Nanobody mutations at the surface of a bacterial nucleotidyl transferase domain

The target is a bacterial polymerase nucleotidyl transferase domain-containing protein, or possibly one domain of it.

Target sequence: MAAKDPEDPVLERFRGAARKLYGERVARLVLFGSRARGDARPDSDYDIAVFLHGDIPDRIEEIYRLADISSAILEETGEFVHAMPYRAEAYDERTPLMHEIRREGLTL

Starting nanobody sequence: QLQLVESGGGLVQAGGSLRLSCTASGSANIMGWFRQGPGKEREFVAYIIVAVGIPYYADSVKGRFTISRDNAKNTLYLQMNSLKSEDTAVYYCAAYVKGEPPYTVWGKGTRVTVSS

In silico complex, binder last:
Amino acid sequence: MAAKDPEDPVLERFRGAARKLYGERVARLVLFGSRARGDARPDSDYDIAVFLHGDIPDRIEEIYRLADISSAILEETGEFVHAMPYRAEAYDERTPLMHEIRREGLTL
Amino acid sequence: QLQLVESGGGLVQAGGSLRLSCTASGSANIMGWFRQGPGKEREFVAYIIVAVGIPYYADSVKGRFTISRDNAKNTLYLQMNSLKSEDTAVYYCAAYVKGEPPYTVWGKGTRVTVSS
């Protein structure tokens, strides 16, 4: 399955689980890294940034909740999703990571 | 109730190495390391998904830190290499237990000071 295919079953599963968990809080779900660039090997992980509206008073709990989604997807598909939560405003921050996400990322 | 005890903190010169340990009294779904530097908010360092042993790292520590676990001893490790002054912090072990509140359990922390 090509990394940029919006019907990739890994991405569909992650999008569904993340929207079930966060609902309307989801501002953006952005695939980045080798899968977004199109230079992934078949065993490459998926890198996904989860941008959430509103405050994230316990970012650590959100990291763990996303990791639980990743565990379920790994069990079902054999593929691992590295997912990290951010405030929606972080998308526009001037950091190396956010520059990569904005330049190369694919919105899910 | 799950208990977490960290050890291994100390004073180290920049460029040096330390290994932190965290012994858990029971099972957890995810275990990780977090840190709080002087005047800063607590930040994510690394976690590991216990069932499969897959780690994940903050960008600031990738390539320098390695998280691992000894399942038989219920002990989580953080190998910290190429330490920098900005790594100075209290390091906390934390565990996530699915379905049991409180869902996140914290250790008391171990201090790491990196001097130049």
């Amino acid at each position: 399955m090509a990394a940029k295919d919006p019907e990739d079953p890994v991405l569909e599963r992650f999008r569904g689980a993340a929207r079930k968990l966060y609902g309307e809080r989801v501002a953006r779900l952005v695939l980045f890294g080798s899968r977004a660039r199109g230079d992934a090997r078949p065993d490459s992980d998926y890198d996904i940034a989860v941008f959430l509206h509103g405050d994230i008073p316990d970012r650590i709990e959100e990291i763990y909740r996303l990791a639980d989604i990743s565990s379920a997807i790994l069990e079902e598909t054999g593929e691992f999703v590295h997912a990290m939560p951010y405030r929606a405003e972080a998308y526009d921050e001037r950091t190396p990571l956010m520059h990569e996400i904005r330049r190369e990322g694919l919105t899910l | 109730q799950l208990q977490l005890v960290e050890s291994g903190g100390g004073l180290v010169q920049a460029g040096g190495s330390l290994r932190l340990s965290c012994t858990a009294s029971g099972s957890a779904n995810i275990m990780g390391w977090f840190r709080q530097g002087p005047g800063k908010e607590r930040e994510f360092v690394a976690y590991i998904i216990v069932a499969v042993g897959i780690p994940y790292y903050a960008d600031s520590v990738k390539g320098r830190f390695t998280i691992s676990r000894d399942n038989a001893k219920n002990t989580l490790y953080l190998q910290m290499n190429s330490l920098k002054s900005e790594d100075t912090a209290v390091y906390y072990c934390a565990a996530y237990v699915k379905g049991e509140p409180p869902y996140t359990v914290w250790g008391k922390g171990t201090r790491v000071t990196v001097s130049s």

The site combines a helical face of the target (I60, E61, I63, Y64, R65, A67, D68, S70, S71, L74), strand residues F80, H82 and M84, and loop residue D58. Numbering runs sequentially along each chain and follows no antibody scheme.

Every structure and binding effect described here is computed, not measured. Each round mutates the parent, the best design so far, and is compared with it.

Round 1. What do K98R and Y103P do to the starting nanobody? Result: Predicted binding is much stronger, and this variant becomes the parent. The start has no reliable placement on the target, whereas now R98 forms a salt bridge with target D68 and P103 rests against target E61. Arginine suits a carboxylate partner and proline may stiffen the loop, but their contributions cannot be separated.

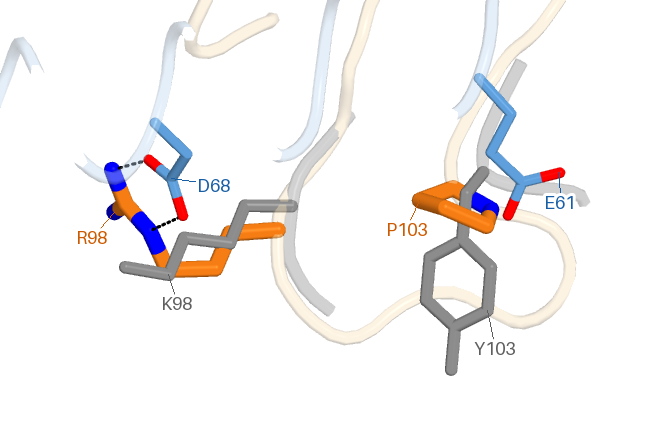
K98R and Y103P are shown with old side chains in gray, new ones in orange, and target E61 and D68 in blue. Here and below, any dashes link polar atoms that lie close in one sampled model; a bond that most other predictions lack is treated as absent in the text.

Round 2. How does the new parent respond to G32P and Y56P? Result: The pair is predicted to be strongly deleterious. In the parent, G32 makes a backbone hydrogen bond to target Y64, and Y56 lies across target F80, H82 and M84. The variant cannot be placed reliably. Proline lacks both an amide hydrogen and an aromatic ring, so either position could suffer.

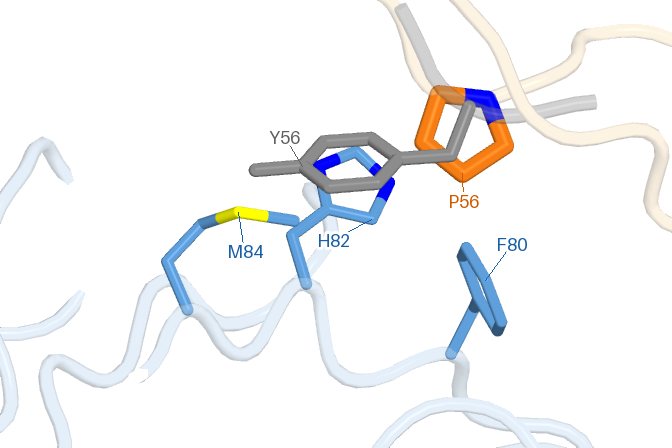
Y56P appears with target F80, H82 and M84, with the variant laid onto the parent's pose.

Round 3. What happens with A94W and Y96G? Result: Predicted binding is weaker. W94 still touches target Y64 but lacks alanine's backbone hydrogen bond to it. Y96 covers target Y64 and D68, while G96 only grazes Y64. The nanobody shifts, and its I30, G32 and F34 also lose contacts, suggesting that the redistributed bulk fits the helix poorly.

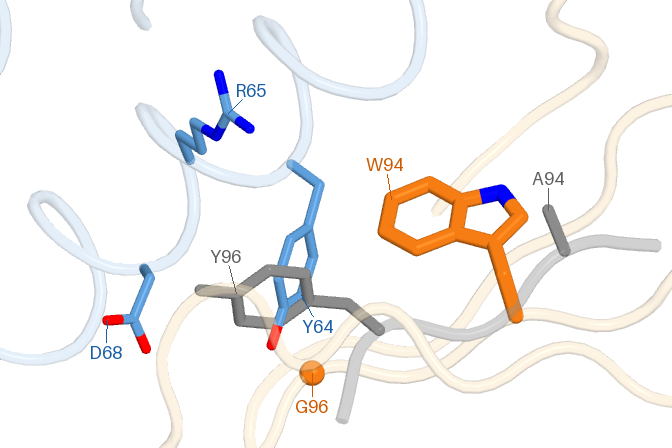
A94W and Y96G are drawn with target Y64, R65 and D68.

Round 4. How do I30L and Y56W fare? Result: Together they are predicted to be deleterious. I30 touches target Y64, A67 and D68, but L30 misses Y64. W56 gains a hydrogen bond to target H82 and stays against M84, yet gives up tyrosine's contact with F80. The lost aromatic packing may outweigh the new bond.

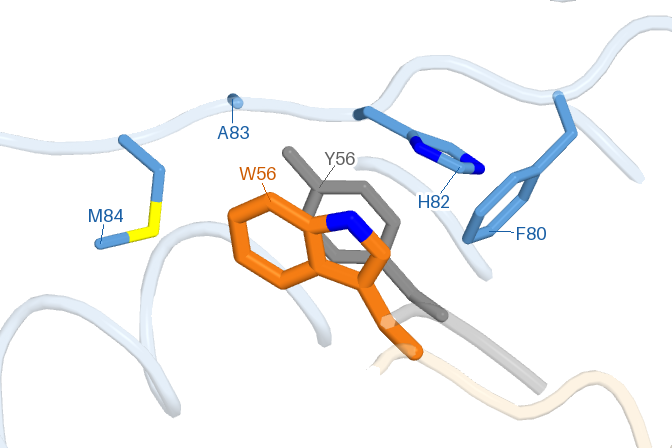
Y56W is shown beside target F80, H82, A83 and M84.

Round 5. What if I30L is paired with I49L? Result: Modelled binding is weaker. L30 again misses target Y64, and L49 keeps isoleucine's contact with target F80 but not S71. Binder Y47 and Y56 also lose target F80, and binder F44 loses target M84. Leucine and isoleucine are the same size, so their branching probably matters.

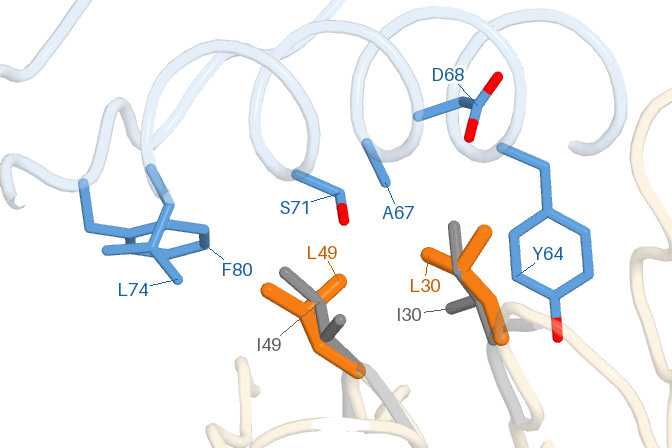
I30L and I49L appear with target Y64, A67, D68, S71, L74 and F80.

Round 6. And I30F with I49L? Result: Predicted binding is far weaker. No dependable complex emerges to replace the parent's isoleucine contacts with the target's helix and F80. Only position 30 differs from round 5, which suggests that a phenyl ring is harder than leucine to fit against the helix.

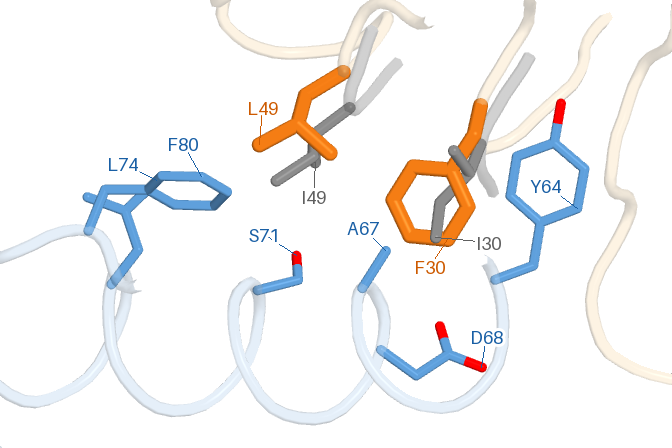
I30F and I49L are drawn among target Y64, A67, D68, S71, L74 and F80.

Round 7. What is the effect of I30V and G32V? Result: It is predicted to be highly deleterious, and the nanobody's placement becomes uncertain. Valine shortens the side chain that meets target Y64, A67 and D68, while at position 32 it adds bulk where the backbone bonds to target Y64. Looser packing or crowding could be responsible.

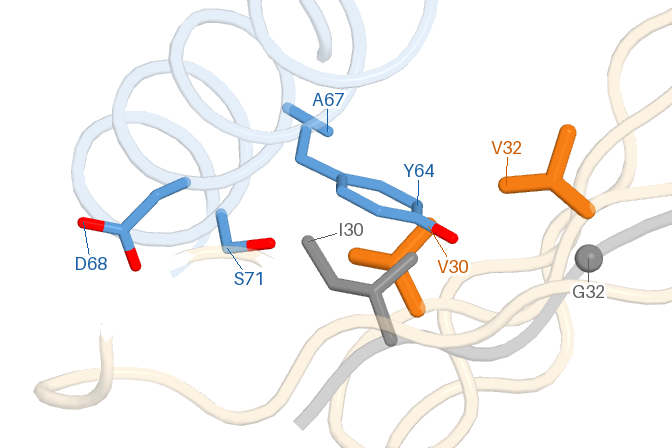
I30V and G32V are shown with target Y64, A67, D68 and S71.

Round 8. Where do I54L and R98N lead? Result: Computed binding is much weaker, with no trustworthy bound arrangement. The parent's I54 touches target L74 and F80, and its R98 pairs with target D68. Leucine reshapes the hydrophobic contact and asparagine cannot form a salt bridge, though these contacts alone do not explain so large a drop.

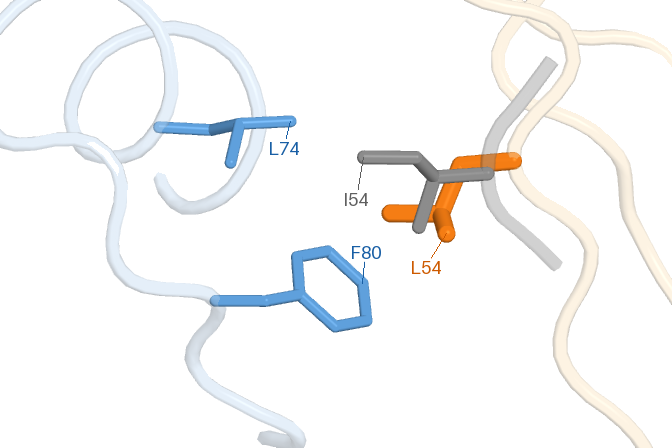
I54L appears beside target L74 and F80.

Round 9. What follows from I49E and Y96Q? Result: A strongly deleterious effect is predicted, and the complex is no longer well defined. Glutamate puts a charge where I49 meets target S71 and F80, and glutamine removes the ring lying on target Y64 and D68. Both plausibly cost hydrophobic packing.

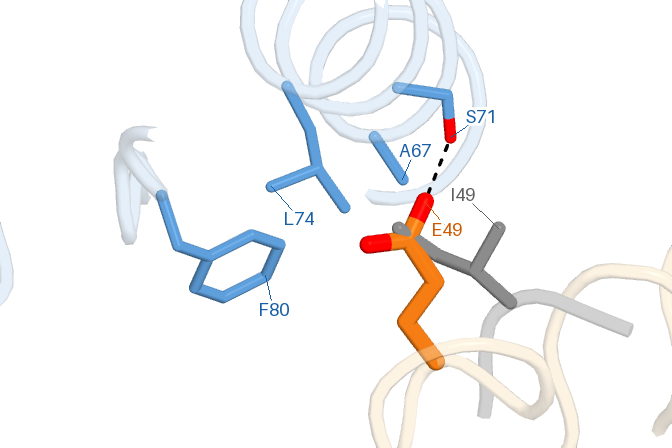
I49E is drawn with target A67, S71, L74 and F80.

Round 10. How about I30E and T104I? Result: Predicted binding is far weaker, without a reliable docked position. I30 sits against target D68, so a glutamate there may be repelled. T104I also alters a side chain that touches target Y64 and could share the blame.

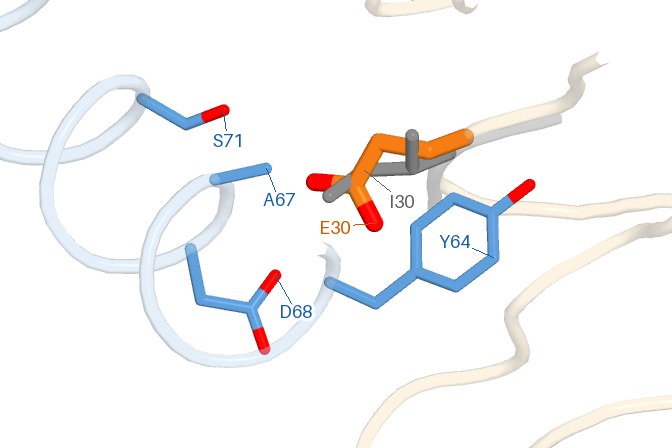
I30E is shown near target Y64, A67, D68 and S71.

Round 11. What comes of I54F and R98T? Result: The pair is predicted to be neutral, and the parent is retained. F54 touches target L74 and F80 as isoleucine does. T98 replaces the salt bridge to target D68 with a hydrogen bond, and binder Y96 gains contact with target R65. A positive charge at position 98 thus seems dispensable in this combination.

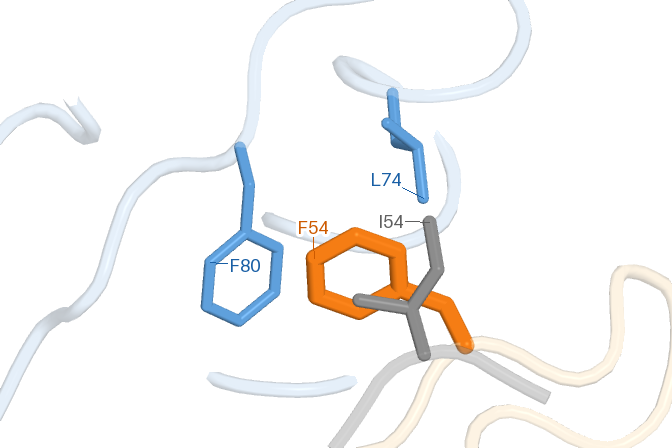
I54F appears with target L74 and F80.

Round 12. How do Y96R and P102S compare with the parent? Result: Modelled binding is weaker. R96 keeps tyrosine's contact with target Y64 and forms salt bridges to E61 and D68, but lies near the like charge of target R65. Binder R98 loses its salt bridge and P103 loses target E61, although T104 gains a hydrogen bond there. Neither residue at position 102 makes steady contact. The added arginine may largely compete with existing interactions.

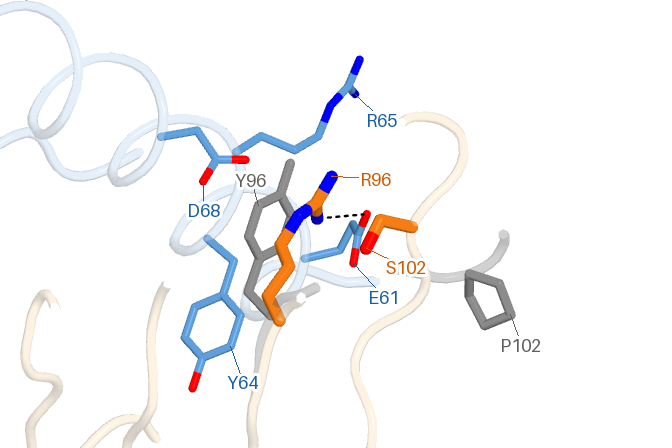
Y96R and P102S are drawn with target E61, Y64, R65 and D68.

Round 13. What do R98S and T104S bring? Result: They are predicted to be very deleterious, leaving the binding mode unresolved. Serine lacks the reach and charge that R98 offers target D68, and the methyl group with which T104 may meet target Y64. Trimming both could leave the loop poorly anchored.

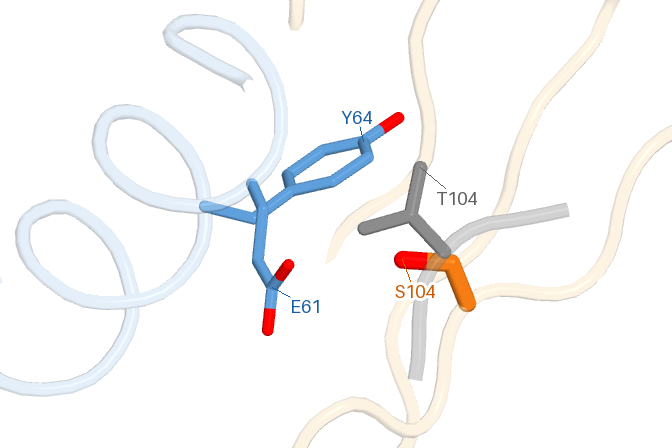
T104S is shown beside target E61 and Y64.

Round 14. What happens with Y56W and A94D? Result: Predicted binding is much stronger, and both mutations enter the parent. W56 keeps target F80, H82 and M84 and adds a hydrogen bond to H82. D94 hydrogen bonds to target Y64, in place of alanine's backbone bond. Binder R42 trades target I60 for a salt bridge with D58, while Y96 gains target R65 and T104 gains target E61. Binder F34 and F44 lose target Y64 and M84, respectively. Aspartate may suit the tyrosine hydroxyl, but neither mutation is tested alone.

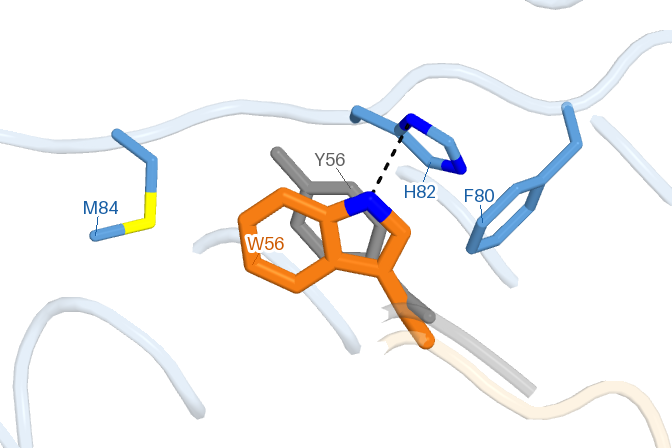
Y56W appears with target F80, H82 and M84.

Round 15. How does this parent take I49N and Y96K? Result: Computed binding is far weaker. N49 hydrogen bonds to target S71 but gives up F80. K96 forms a salt bridge with target D68 and keeps Y64, but loses R65. The nanobody shifts, separating its I30 from target D68 and its Y47 from target Y64 and F80. The new polar bonds apparently do not repay the lost packing.

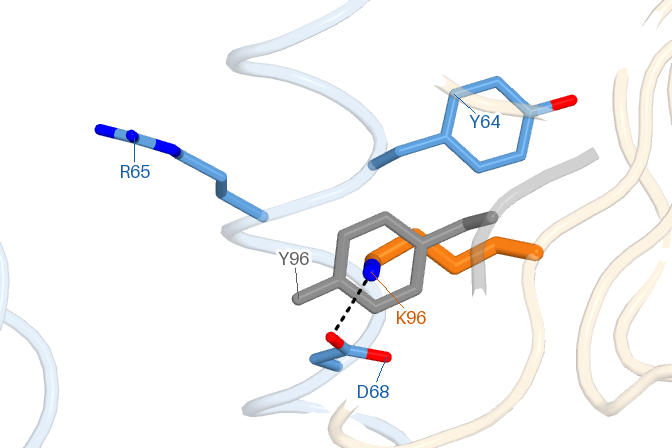
Y96K is drawn with target Y64, R65 and D68.

Round 16. What about G32Y and Y47R? Result: The combination is predicted to be severely deleterious, and no credible placement remains. In the parent, Y47 spans target I63, Y64, A67 and F80, a largely hydrophobic patch that probably disfavors arginine. A ring at position 32 may also obstruct the backbone's approach to target Y64.

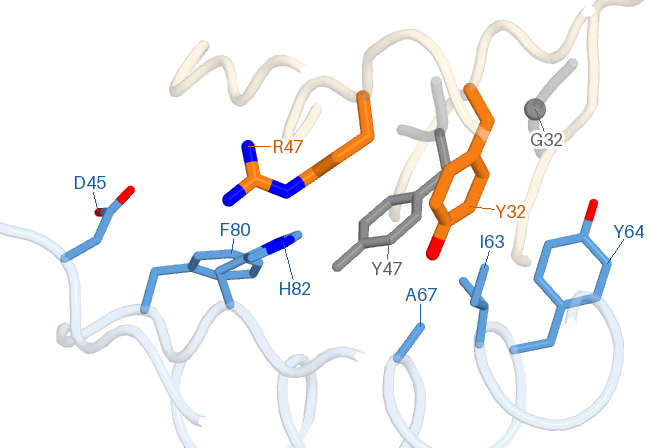
G32Y and Y47R are shown with target D45, I63, Y64, A67, F80 and H82.

Round 17. How do D94Q and R98V affect the design? Result: Predicted binding is much weaker, and the bound geometry is uncertain. Glutamine is longer than the aspartate that hydrogen bonds to target Y64, and is uncharged. Valine's side chain offers target D68 neither a salt bridge nor a hydrogen bond. Two polar anchors may be disturbed at once.

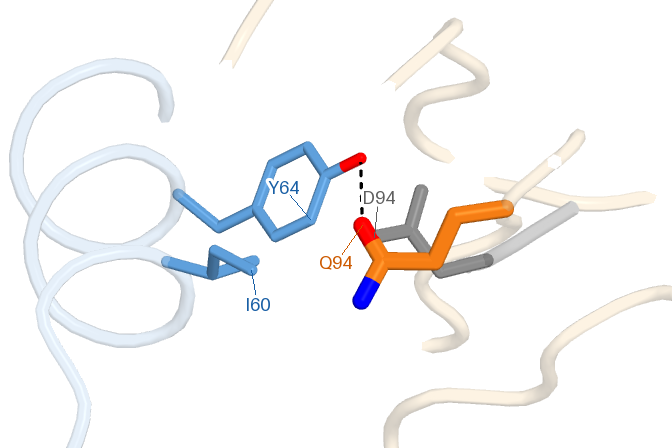
D94Q appears near target I60 and Y64.

Round 18. What do I54A and W56Y do? Result: They are predicted to be beneficial, and both are kept. A54 retains target F80 but gives up L74. Y56 covers target F80, H82 and M84 without tryptophan's hydrogen bond, and binder T104 loses target E61. These changes are all losses, so the contacts do not explain the improvement.

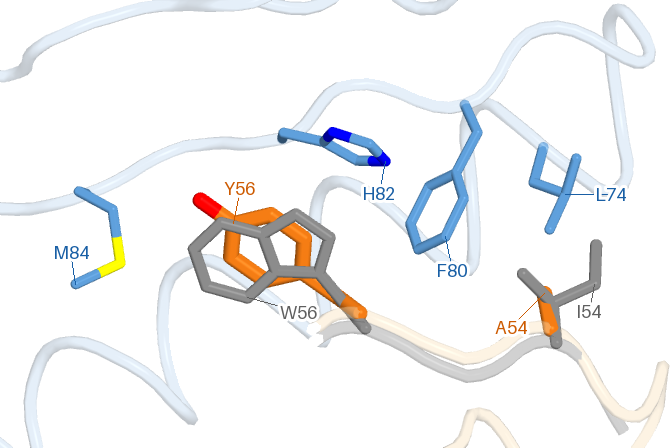
I54A and W56Y are drawn with target L74, F80, H82 and M84.

The best design overall comes from round 18 and differs from the start by I54A, A94D, K98R and Y103P. Its predicted binding is far stronger than the start's, and its interface is modelled with confidence.

Final sequence: QLQLVESGGGLVQAGGSLRLSCTASGSANIMGWFRQGPGKEREFVAYIIVAVGAPYYADSVKGRFTISRDNAKNTLYLQMNSLKSEDTAVYYCDAYVRGEPPPTVWGKGTRVTVSS

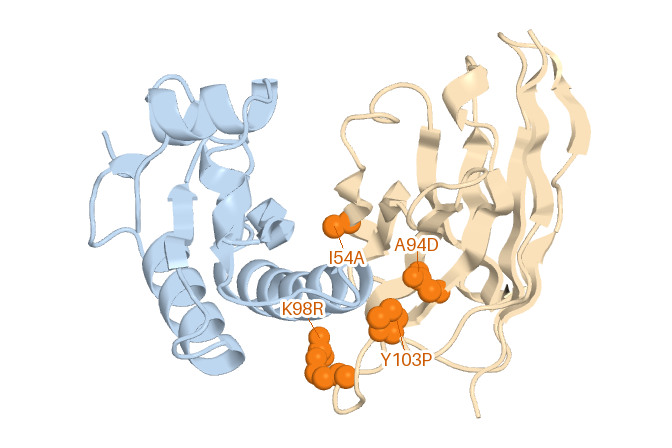
The whole final complex shows the target in pale blue and the binder in pale orange, with side chains that differ from the start as orange spheres.

What does this target want from a binder? The predictions favor close packing around target Y64, supplied by binder I30, aromatic Y47 and Y96, and prolines 102 and 103, with hydrogen bonds from D94 and the backbone of a small G32. Around target F80, they favor isoleucine at binder position 49 and an aromatic ring at 56, while alanine suffices at 54. Binder R42 and R98 complement target D58 and D68, though a hydrogen-bonding threonine at 98 is tolerated alongside I54F.

The predictions disfavor variants that enlarge binder G32, replace I30 or I49, remove the rings at 47, 56 or 96, or put asparagine, serine or valine at 98. Trading packing for extra polar bonds also fares poorly in several variants. Because the mutations come in pairs, these preferences for individual positions remain inferences.